# Engineering an antibody Fv against a Rhizorhabdus head-tail joining protein

The target was the head-tail joining protein from Rhizorhabdus.

Target sequence: MTDPFSFGIGVLFRDAASIPATFHAGGSGAGLPVRVIRSQPDQLVGFGDGDIVMATNLLDIQRSDIADPVTGDEVQLYLNDLRTVPGDRLRLAGQGRLDEEGLTWRCPAEPV

Starting Fv, with heavy chain (HC) and light chain (LC) each numbered sequentially: VH: EVQLVESGGGLIQPGGSLRLSCVVSGFTVSDYAMSWIRQAPGKGLEWVSVIWDNGNTYYADSVKGRFTISRDSSQNTLYLQMNSLRAEDTAVYYCARGPFIFDAWGQGTLVTVSS VL: DIQMTQSPSPLSASVGDRVTITCQASQDIRAALNWYQQKPGKAPKLLIHDADKLEAGVPSRFSGSGSGTDFTFTISSLQPEDIATYYCQQGRTYPLTFGGGTKVEIK

Predicted structure:
């Protein structure tokens, strides 16, 4: 069942700003097809209870795709929707932060 | 131009073994996830196995423990080793490129398992 | 495992008709639904991926829609060369599964 807000979030993750990817729990396995939004901040990023994390990447991951992303999970990005042209592979440096509506994780990540 | 060509099918008795080959051109076999998909005569499509570009493999439950997917980058070839064959393994076997979406297919090779 | 249910099967239509095939997944697969065309004696050919994205070179009379569990494939004006069996396939999770197919015939 899709409410209008959840439908709207789903549209953002289907847009050109999102990247086709696979999610690999613990960095292994076949992966689950997802779409993520990537940001590359050029500065230190704070998370949680005042910890500062040096992250070259932030990944937005829909909670409906991945309920509980954790440190060590990996995301393989692709250049195309068919996932036949691999791009960067990133390892999550932490679970990160949920948005205000509890729908999207923003996770720090580093290149593998 | 992307091409996939299967070979190695034939008639075999139950309990026998066959090795299927899929020679690819237009791309390097180890740079992509590659899959085997089969179709029993007059029936629908059934996914069999995948090998990912990082070498990880997965199998349908019906073939797990009996079939092994592999590849050889130097010959640009995907393989399916099929052991302990059963009558229900009778099908046309297609190799296809992709982990979830199959954008290129070979024309298939027929495996018949019959007494 | 995710079961994929296709209907109708078979389907007869006249040249020029709008043809609609439906596919239902037993679980939410987002938009991870692909459509293939298979002509007799040939390998399947990818027409549509991720519910509504038309593969390059595929005529615009083919389209797809849906998300979640309910998906639709449409041929806006059936042509003689469209005689084939059409399969949906979920690409969300292993094992990957196909619908039972819809054989489209000219009446």
């Amino acid at each position: 069942m899709t409410d209008p807000f959840s439908f709207g979030i789903g549209v953002l993750f289907r847009d050109a700003a999102s990247i086709p990817a696979t999610f690999h729990a613990g960095g292994s396995g076949a992966g689950l097809p997802v779409r993520v939004i990537r940001s590359q901040p050029d500065q230190l990023v704070g998370f949680g209870d005042g910890d500062i994390v040096m992250a070259t990447n932030l990944l937005d991951i829909q909670r409906s795709d991945i309920a509980d992303p954790v440190t060590g999970d990996e995301v393989q990005l692709y250049l195309n929707d068919l996932r036949t042209v691999p791009g960067d592979r990133l390892r999550l440096a932490g679970q990160g932060r949920l948005d205000e509506e509890g729908l999207t994780w923003r996770c720090p990540a580093e290149p593998v | 131009e992307v091409q996939l060509v299967e070979s190695g099918g034939g008639l075999i008795q139950p309990g026998g073994s066959l090795r299927l080959s899929c020679v690819v051109s237009g791309f390097t076999v180890s740079d992509y996830a590659m899959s085997w998909i089969r179709q029993a005569p007059g029936k629908g499509l059934e996914w069999v196995s995948v090998i990912w570009d990082n070498g990880n493999t997965y199998y349908a439950d019906s073939v797990k423990g009996r079939f092994t997917i592999s590849r050889d980058s130097s010959q640009n070839t995907l393989y399916l080793q099929m052991n302990s064959l059963r009558a229900e393994d009778t099908a046309v076997y297609y190799c296809a490129r992709g982990p979830f979406i199959f954008d290129a297919w070979g024309q298939g090779t027929l495996v018949t398992v019959s007494s | 495992d995710i079961q994929m249910t296709q209907s109708p099967s078979p389907l007869s239509a006249s040249v020029g008709d709008r043809v609609t095939i439906t596919c239902q997944a037993s679980q939410d697969i987002r938009a991870a639904l692909n459509w293939y065309q298979q002509k007799p004696g040939k390998a399947p050919k990818l027409l549509i991926h991720d519910a509504d994205k038309l593969e390059a070179g595929v005529p615009s009379r083919f389209s797809g829609s849906g998300s979640g569990t309910d998906f639709t494939f449409t041929i806006s004006s059936l042509q003689p060369e469209d005689i084939a069996t059409y399969y949906c396939q979920q690409g969300r999770t292993y094992p990957l599964t196909f619908g039972g197919g819809t054989k489209v015939e000219i009446k």

All structures and binding effects described here were predicted by computation, not measured.

## Round 1: HC Ile101Pro

HC Ile101Pro was predicted to be a large regression from the starting design, which remained the baseline (the best design so far). The isoleucine, in CDR-H3, had packed against Leu82 in a target loop, whereas the variant could not be placed reliably on the target. Proline shortens the side chain's reach and constrains the backbone, and either effect could have disturbed this hydrophobic contact.

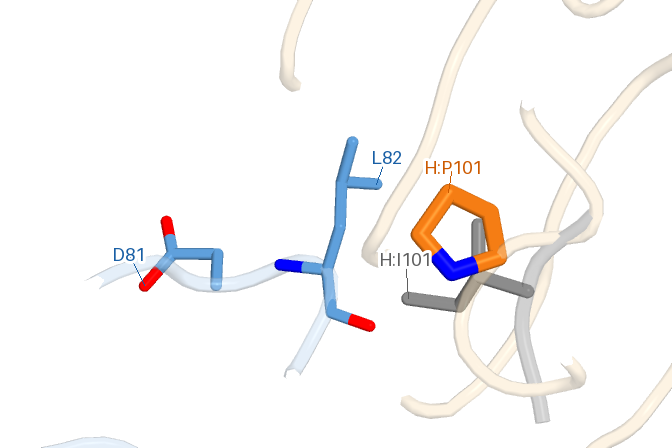
HC Ile101Pro is overlaid on the earlier pose near target Asp81 and Leu82, with the old side chain gray, the new one orange and target residues blue. Dashes in these pictures mark polar contacts in a single prediction; the text counts only contacts that most of the models share.

## Round 2: LC Arg30Leu

With LC Arg30Leu, the Fv was predicted to rank below the baseline as a binder. This CDR-L1 arginine had formed a salt bridge with target Asp65 and rested against target Ser64, hydrogen bonding to its backbone. The variant had no dependable binding pose, plausibly because leucine can supply neither polar interaction.

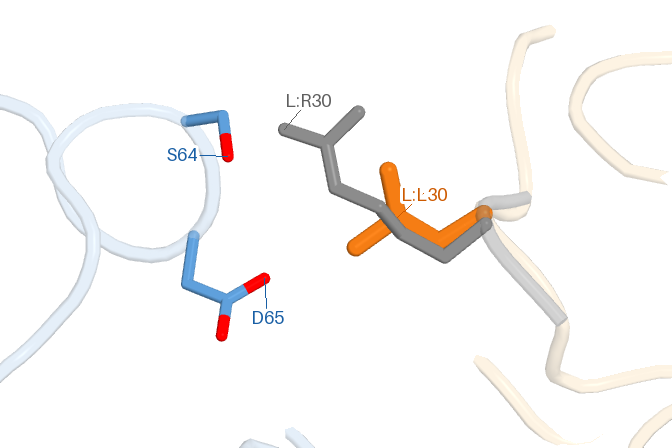
LC Arg30Leu is shown beside target Ser64 and Asp65.

## Round 3: HC Asp103His + LC Arg30His

Per the model, HC Asp103His + LC Arg30His probably impaired recognition of the target severely. HC Asp103, in CDR-H3, had lain against target Leu82, while LC Arg30 had paired with target Asp65. Two separate parts of the interface were thus altered at once. The variant's placement was uncertain, and the loss could not be assigned to either histidine.

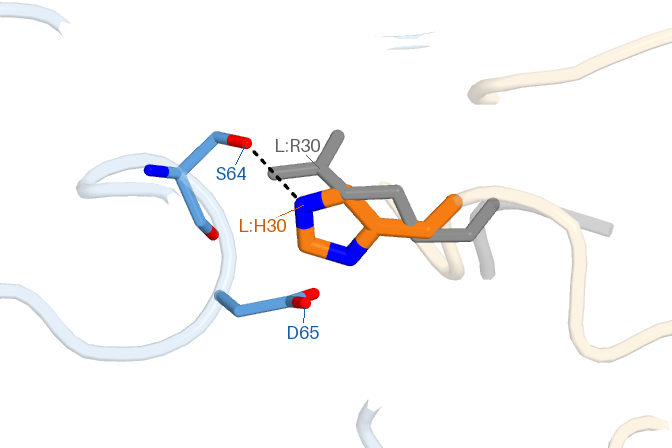
LC Arg30His is shown beside target Ser64 and Asp65.

## Round 4: LC Gly91Phe

Predicted affinity increased following LC Gly91Phe, and this design became the baseline. The CDR-L3 glycine had only grazed Pro33, on a target strand, but the phenylalanine packed against it. Aromatic rings pair well with proline rings, so the added nonpolar contact probably explained the gain.

Nearby hydrogen bonds also shifted. LC Arg30 exchanged its bond to the backbone of target Ser64 for one to target Gln62, and LC Arg92 moved from the backbone of target Pro33 to that of Ser64.

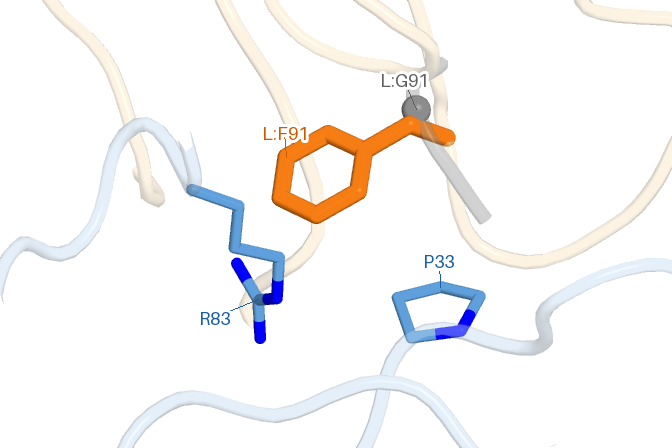
LC Gly91Phe is shown with target Pro33 and Arg83.

## Round 5: HC Phe100Tyr

In the computational screen, HC Phe100Tyr was predicted to weaken binding. At this CDR-H3 position, both rings packed against target Thr22, Pro33 and Arg83, so the contacts did not explain the difference. One possibility is that the added hydroxyl was partly buried without a hydrogen-bonding partner.

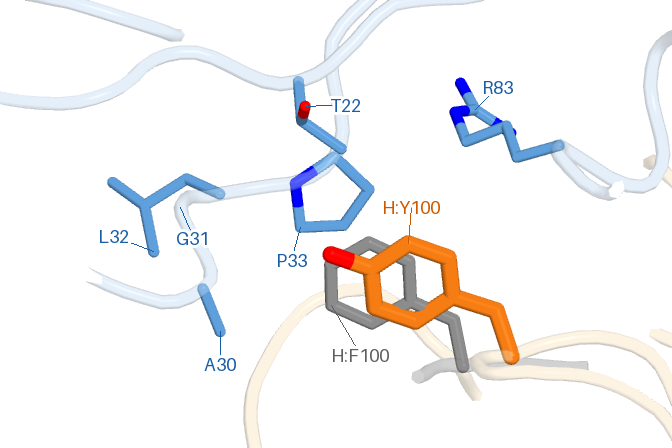
HC Phe100Tyr is shown among target Thr22, Ala30, Gly31, Leu32, Pro33 and Arg83.

## Round 6: LC Arg30Phe + LC Phe91Ala

For the binder carrying LC Arg30Phe + LC Phe91Ala, modelled association was strongly disfavored relative to the baseline. The arginine had hydrogen bonded to target Gln62 and Ser64 and formed a salt bridge with Asp65, none of which a phenylalanine side chain can do. Alanine, meanwhile, removed the ring that had covered target Pro33. No reliable pose emerged, and both losses may have contributed.

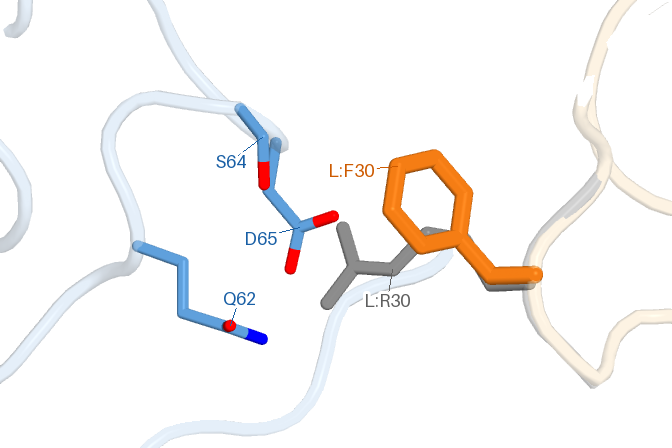
LC Arg30Phe is overlaid on the earlier pose near target Gln62, Ser64 and Asp65.

## Round 7: HC Phe100Tyr + HC Asp103Thr

HC Phe100Tyr + HC Asp103Thr was a large predicted step back from the baseline. The phenylalanine had contacted target Thr22, Pro33 and Arg83, and the aspartate target Leu82, but the variant could not be positioned with confidence. The tyrosine alone had cost less in round 5, which suggested that replacing HC Asp103 added to the damage.

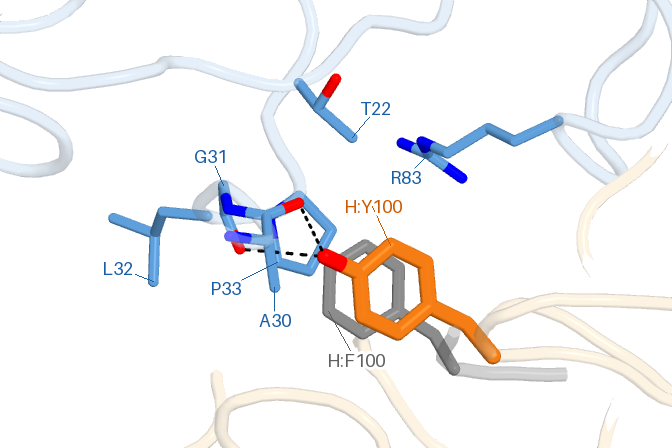
HC Phe100Tyr is shown with target Thr22, Ala30 through Pro33, and Arg83.

## Round 8: LC Ala32Tyr

With LC Ala32Tyr, the binder was predicted to rank far above the baseline, and the change was carried forward alongside LC Phe91. The CDR-L1 alanine had made no consistent contact. Tyrosine packed against target Pro33 and Asp65 and hydrogen bonded to both, using the backbone in the case of Pro33. Its ring and hydroxyl appeared to suit a site where nonpolar surface adjoins hydrogen-bond acceptors.

Elsewhere, HC Tyr58 gained packing and a backbone hydrogen bond at target Gly29, and LC Arg30 settled against target Ser64. LC Arg92 lost its salt bridge with target Asp65.

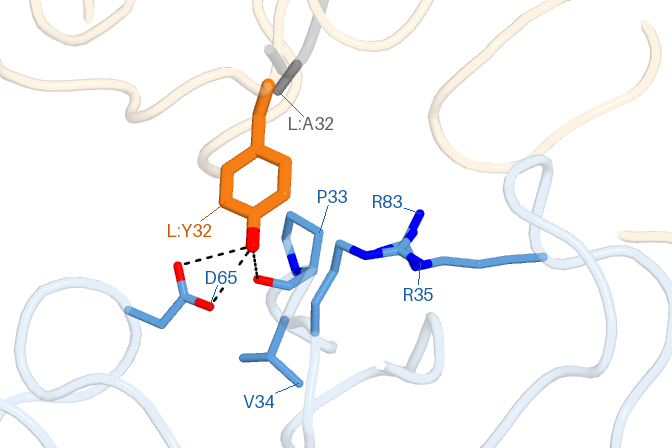
LC Ala32Tyr is shown with target Pro33, Val34, Arg35, Asp65 and Arg83.

## Round 9: HC Phe100Asp

According to the model, HC Phe100Asp probably caused a severe loss of recognition. Aspartate only brushed target Thr22, Pro33 and Arg83, where the ring had packed, and HC Tyr58 lost its hydrogen bonds to the target backbone. New contacts, including a salt bridge from LC Asp50 to target Arg83, did not compensate. Despite the nearby arginine, this position seemed to need nonpolar bulk more than a complementary charge.

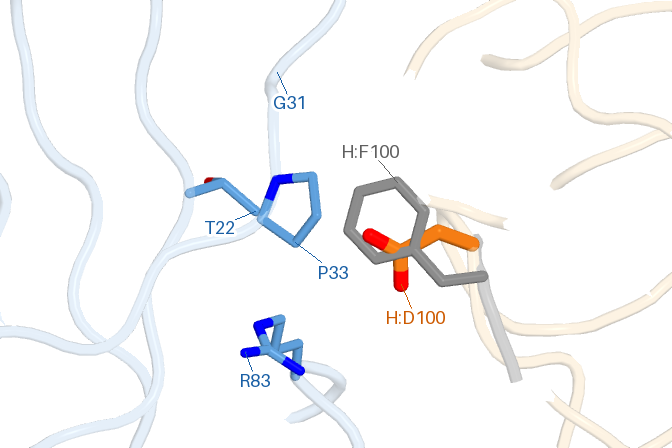
HC Phe100Asp is shown with target Thr22, Gly31, Pro33 and Arg83.

## Round 10: HC Phe100Ser + LC Tyr32Arg

Computed affinity fell sharply from the baseline following HC Phe100Ser + LC Tyr32Arg. Serine scarcely reached target Pro33 and Arg83. Arginine kept the hydrogen bond to the backbone of target Pro33 and formed a salt bridge with target Asp65, but lacked the tyrosine's packing. HC Tyr58 again lost its hydrogen bonds, although HC Trp52 gained contacts. Losing two aromatic rings probably outweighed the new charge pair, but their separate costs were unresolved.

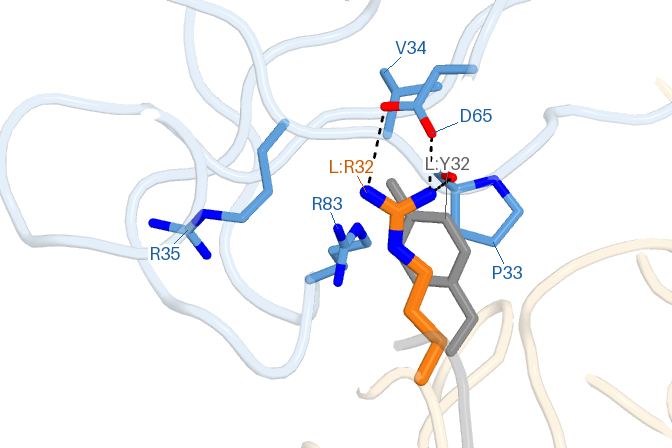
LC Tyr32Arg is shown with target Pro33, Val34, Arg35, Asp65 and Arg83.

## Round 11: HC Pro99Thr

HC Pro99Thr was predicted to leave binding essentially unchanged and was not retained. The CDR-H3 proline had made only glancing contact with target Leu82 and Arg83, and threonine made no lasting contact. Among several rearrangements, HC Asn56 replaced HC Tyr58 in bonding to the backbone of target Gly29. Unlike its neighbors at HC 100 and 101, this side chain appeared peripheral.

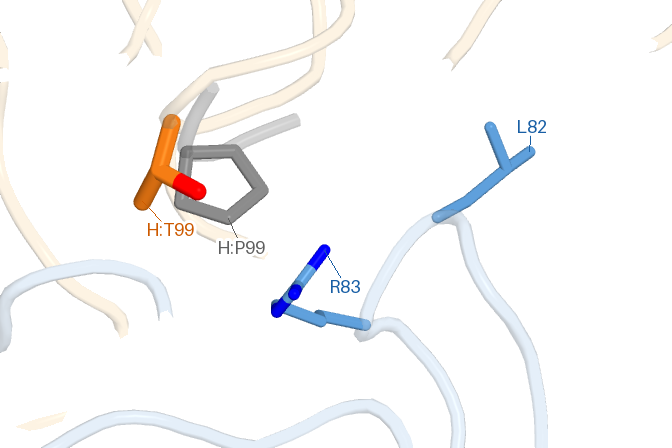
HC Pro99Thr is shown near target Leu82 and Arg83.

## Round 12: LC Tyr32Gly

For the binder carrying LC Tyr32Gly, predicted association was much less favorable than for the baseline. Glycine lost all the packing and hydrogen bonds that tyrosine had made with target Pro33 and Asp65, and LC Arg92 also lost contacts with that aspartate. This single change mirrored round 8 and supported the inference that a small residue here cannot span the gap to the target.

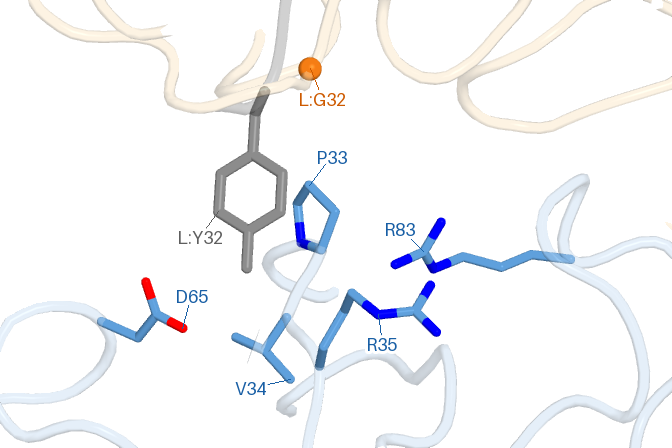
LC Tyr32Gly is shown with target Pro33, Val34, Arg35, Asp65 and Arg83.

## Round 13: HC Tyr58Val + LC Arg30His

HC Tyr58Val + LC Arg30His made little predicted difference, and the baseline was kept. Valine, in CDR-H2, gave up the tyrosine's packing and backbone hydrogen bonds at target Gly29 and Ala30. However, HC Asn56 and HC Trp52 picked up contacts with those residues, perhaps compensating.

Histidine still lay against target Ser64 and replaced the salt bridge to target Asp65 with a hydrogen bond. In this background, a polar partner for the aspartate appeared sufficient.

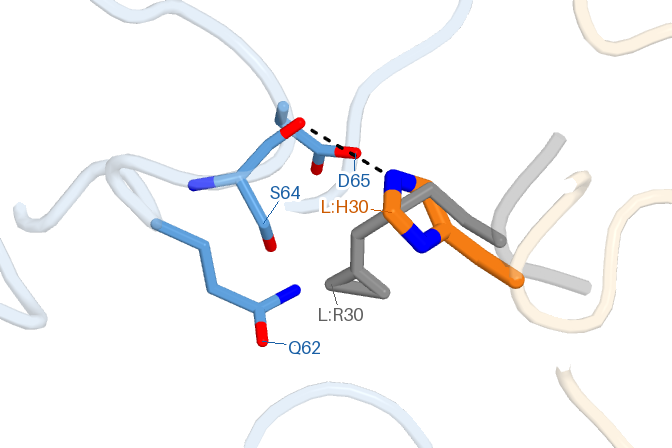
LC Arg30His is shown with target Gln62, Ser64 and Asp65.

## Round 14: LC Arg30Lys + LC Glu55His

With LC Arg30Lys + LC Glu55His, the binder ranked above the baseline in the predictions, and both changes were carried forward. Lysine preserved the arginine's hydrogen bond and packing at target Ser64 and its salt bridge with target Asp65. In CDR-L2, histidine lightly touched target Leu82, where glutamate had made no stable contact. HC Trp52 gained packing against target His24 and Gly31, and HC Phe100 also reached that glycine.

Removing a negative charge near the target loop bearing Asp81 may have helped. The direct contacts offered little explanation, however, and neither change was tested alone.

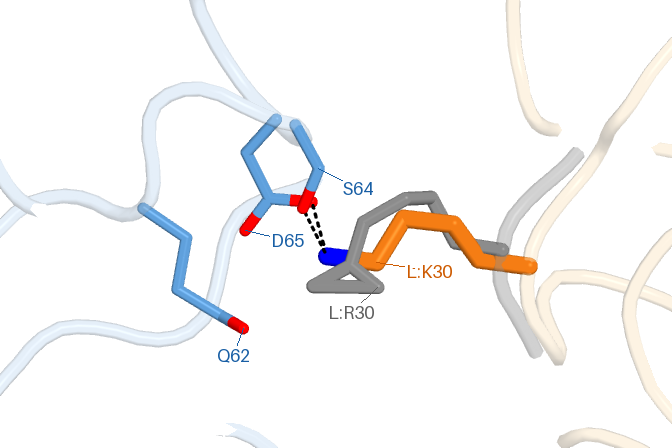
LC Arg30Lys is shown with target Gln62, Ser64 and Asp65.

## Round 15: HC Asn56Glu + LC Asp52Ser

Per the model, HC Asn56Glu + LC Asp52Ser probably impaired recognition. The CDR-H2 asparagine had skimmed target Gly27 and Ser28, whereas glutamate packed against target Gly29. Neither residue at LC 52, in CDR-L2, engaged the target consistently. HC Phe100 lost its contact with target Gly31, so a small shift of the interface may have contributed, but the responsible change was not isolated.

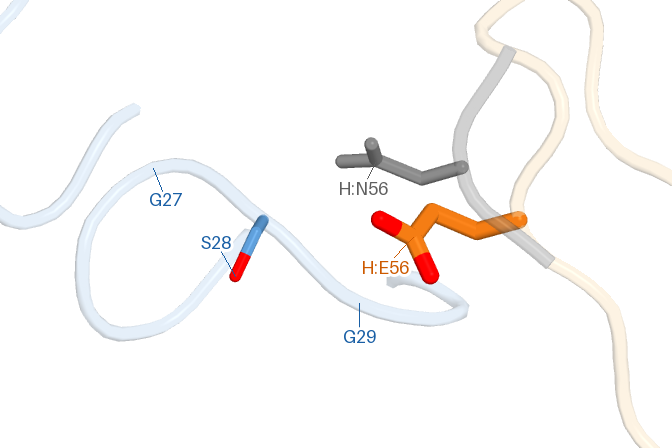
HC Asn56Glu is shown beside target Gly27, Ser28 and Gly29.

## Round 16: HC Phe100Ile + LC Asp50Asn

Expected affinity decreased from the baseline following HC Phe100Ile + LC Asp50Asn. Isoleucine kept the contact with target Arg83 but lost those with target Thr22, Gly31, Leu32 and Pro33. In CDR-L2, asparagine removed a negative charge close to target Asp81 and hydrogen bonded to that residue's backbone. This exchange looked favorable, so the lost ring was the likelier cause, although the pairing left that unproven.

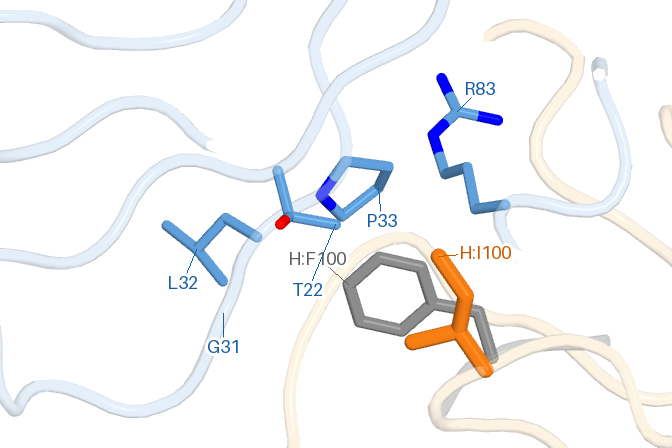
HC Phe100Ile is shown with target Thr22, Gly31, Leu32, Pro33 and Arg83.

## Round 17: LC Asp52Arg

In the computational screen, LC Asp52Arg was predicted to leave binding about the same, and it was not adopted. Aspartate had made no persistent contact, and arginine only just reached target Asp15. Tolerance of a full charge reversal suggested that this position lay outside the working interface.

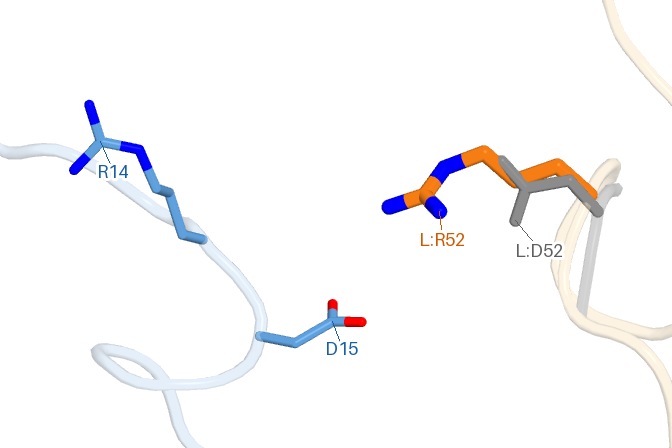
LC Asp52Arg is shown near target Arg14 and Asp15.

## LC Arg30Lys + LC Ala32Tyr + LC Glu55His + LC Gly91Phe

The best design was the baseline established in round 14, which combined these four LC changes with the original HC. It was predicted to bind far better than the starting Fv, and its interface was modelled with confidence.

Final Fv: VH: EVQLVESGGGLIQPGGSLRLSCVVSGFTVSDYAMSWIRQAPGKGLEWVSVIWDNGNTYYADSVKGRFTISRDSSQNTLYLQMNSLRAEDTAVYYCARGPFIFDAWGQGTLVTVSS VL: DIQMTQSPSPLSASVGDRVTITCQASQDIKAYLNWYQQKPGKAPKLLIHDADKLHAGVPSRFSGSGSGTDFTFTISSLQPEDIATYYCQQFRTYPLTFGGGTKVEIK

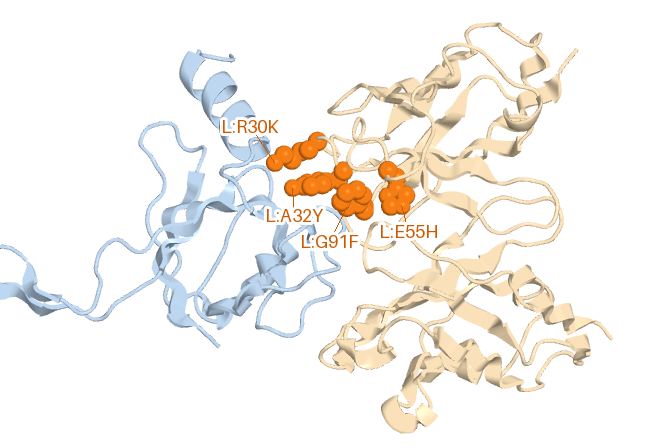
The final complex is shown with the target pale blue, the binder pale orange and the side chains that differ from the start as orange spheres.

## What the target wants from a binder

The predictions favored aromatic side chains gathered around target Pro33. These were phenylalanine at HC 100, phenylalanine at LC 91 and tyrosine at LC 32, which also hydrogen bonded to target Asp65. At LC 30, they favored a positive or hydrogen-bonding partner for target Ser64 and Asp65, with lysine in the best design, accompanied by LC His55.

They also favored keeping HC Ile101 and probably HC Asp103 against target Leu82. HC Tyr32, HC Trp52, LC His49, LC Arg92 and LC Tyr94 contributed to the modelled interface, but their preferences were never tested. HC 99 and LC 52 each tolerated a single change, and HC 58 tolerated valine within a pair.

The predictions argued against proline at HC 101, a purely hydrophobic residue at LC 30, a small residue at LC 32 or LC 91, and every replacement tried for HC Phe100, even tyrosine. New salt bridges or hydrogen bonds did not rescue designs that gave up aromatic packing around target Pro33.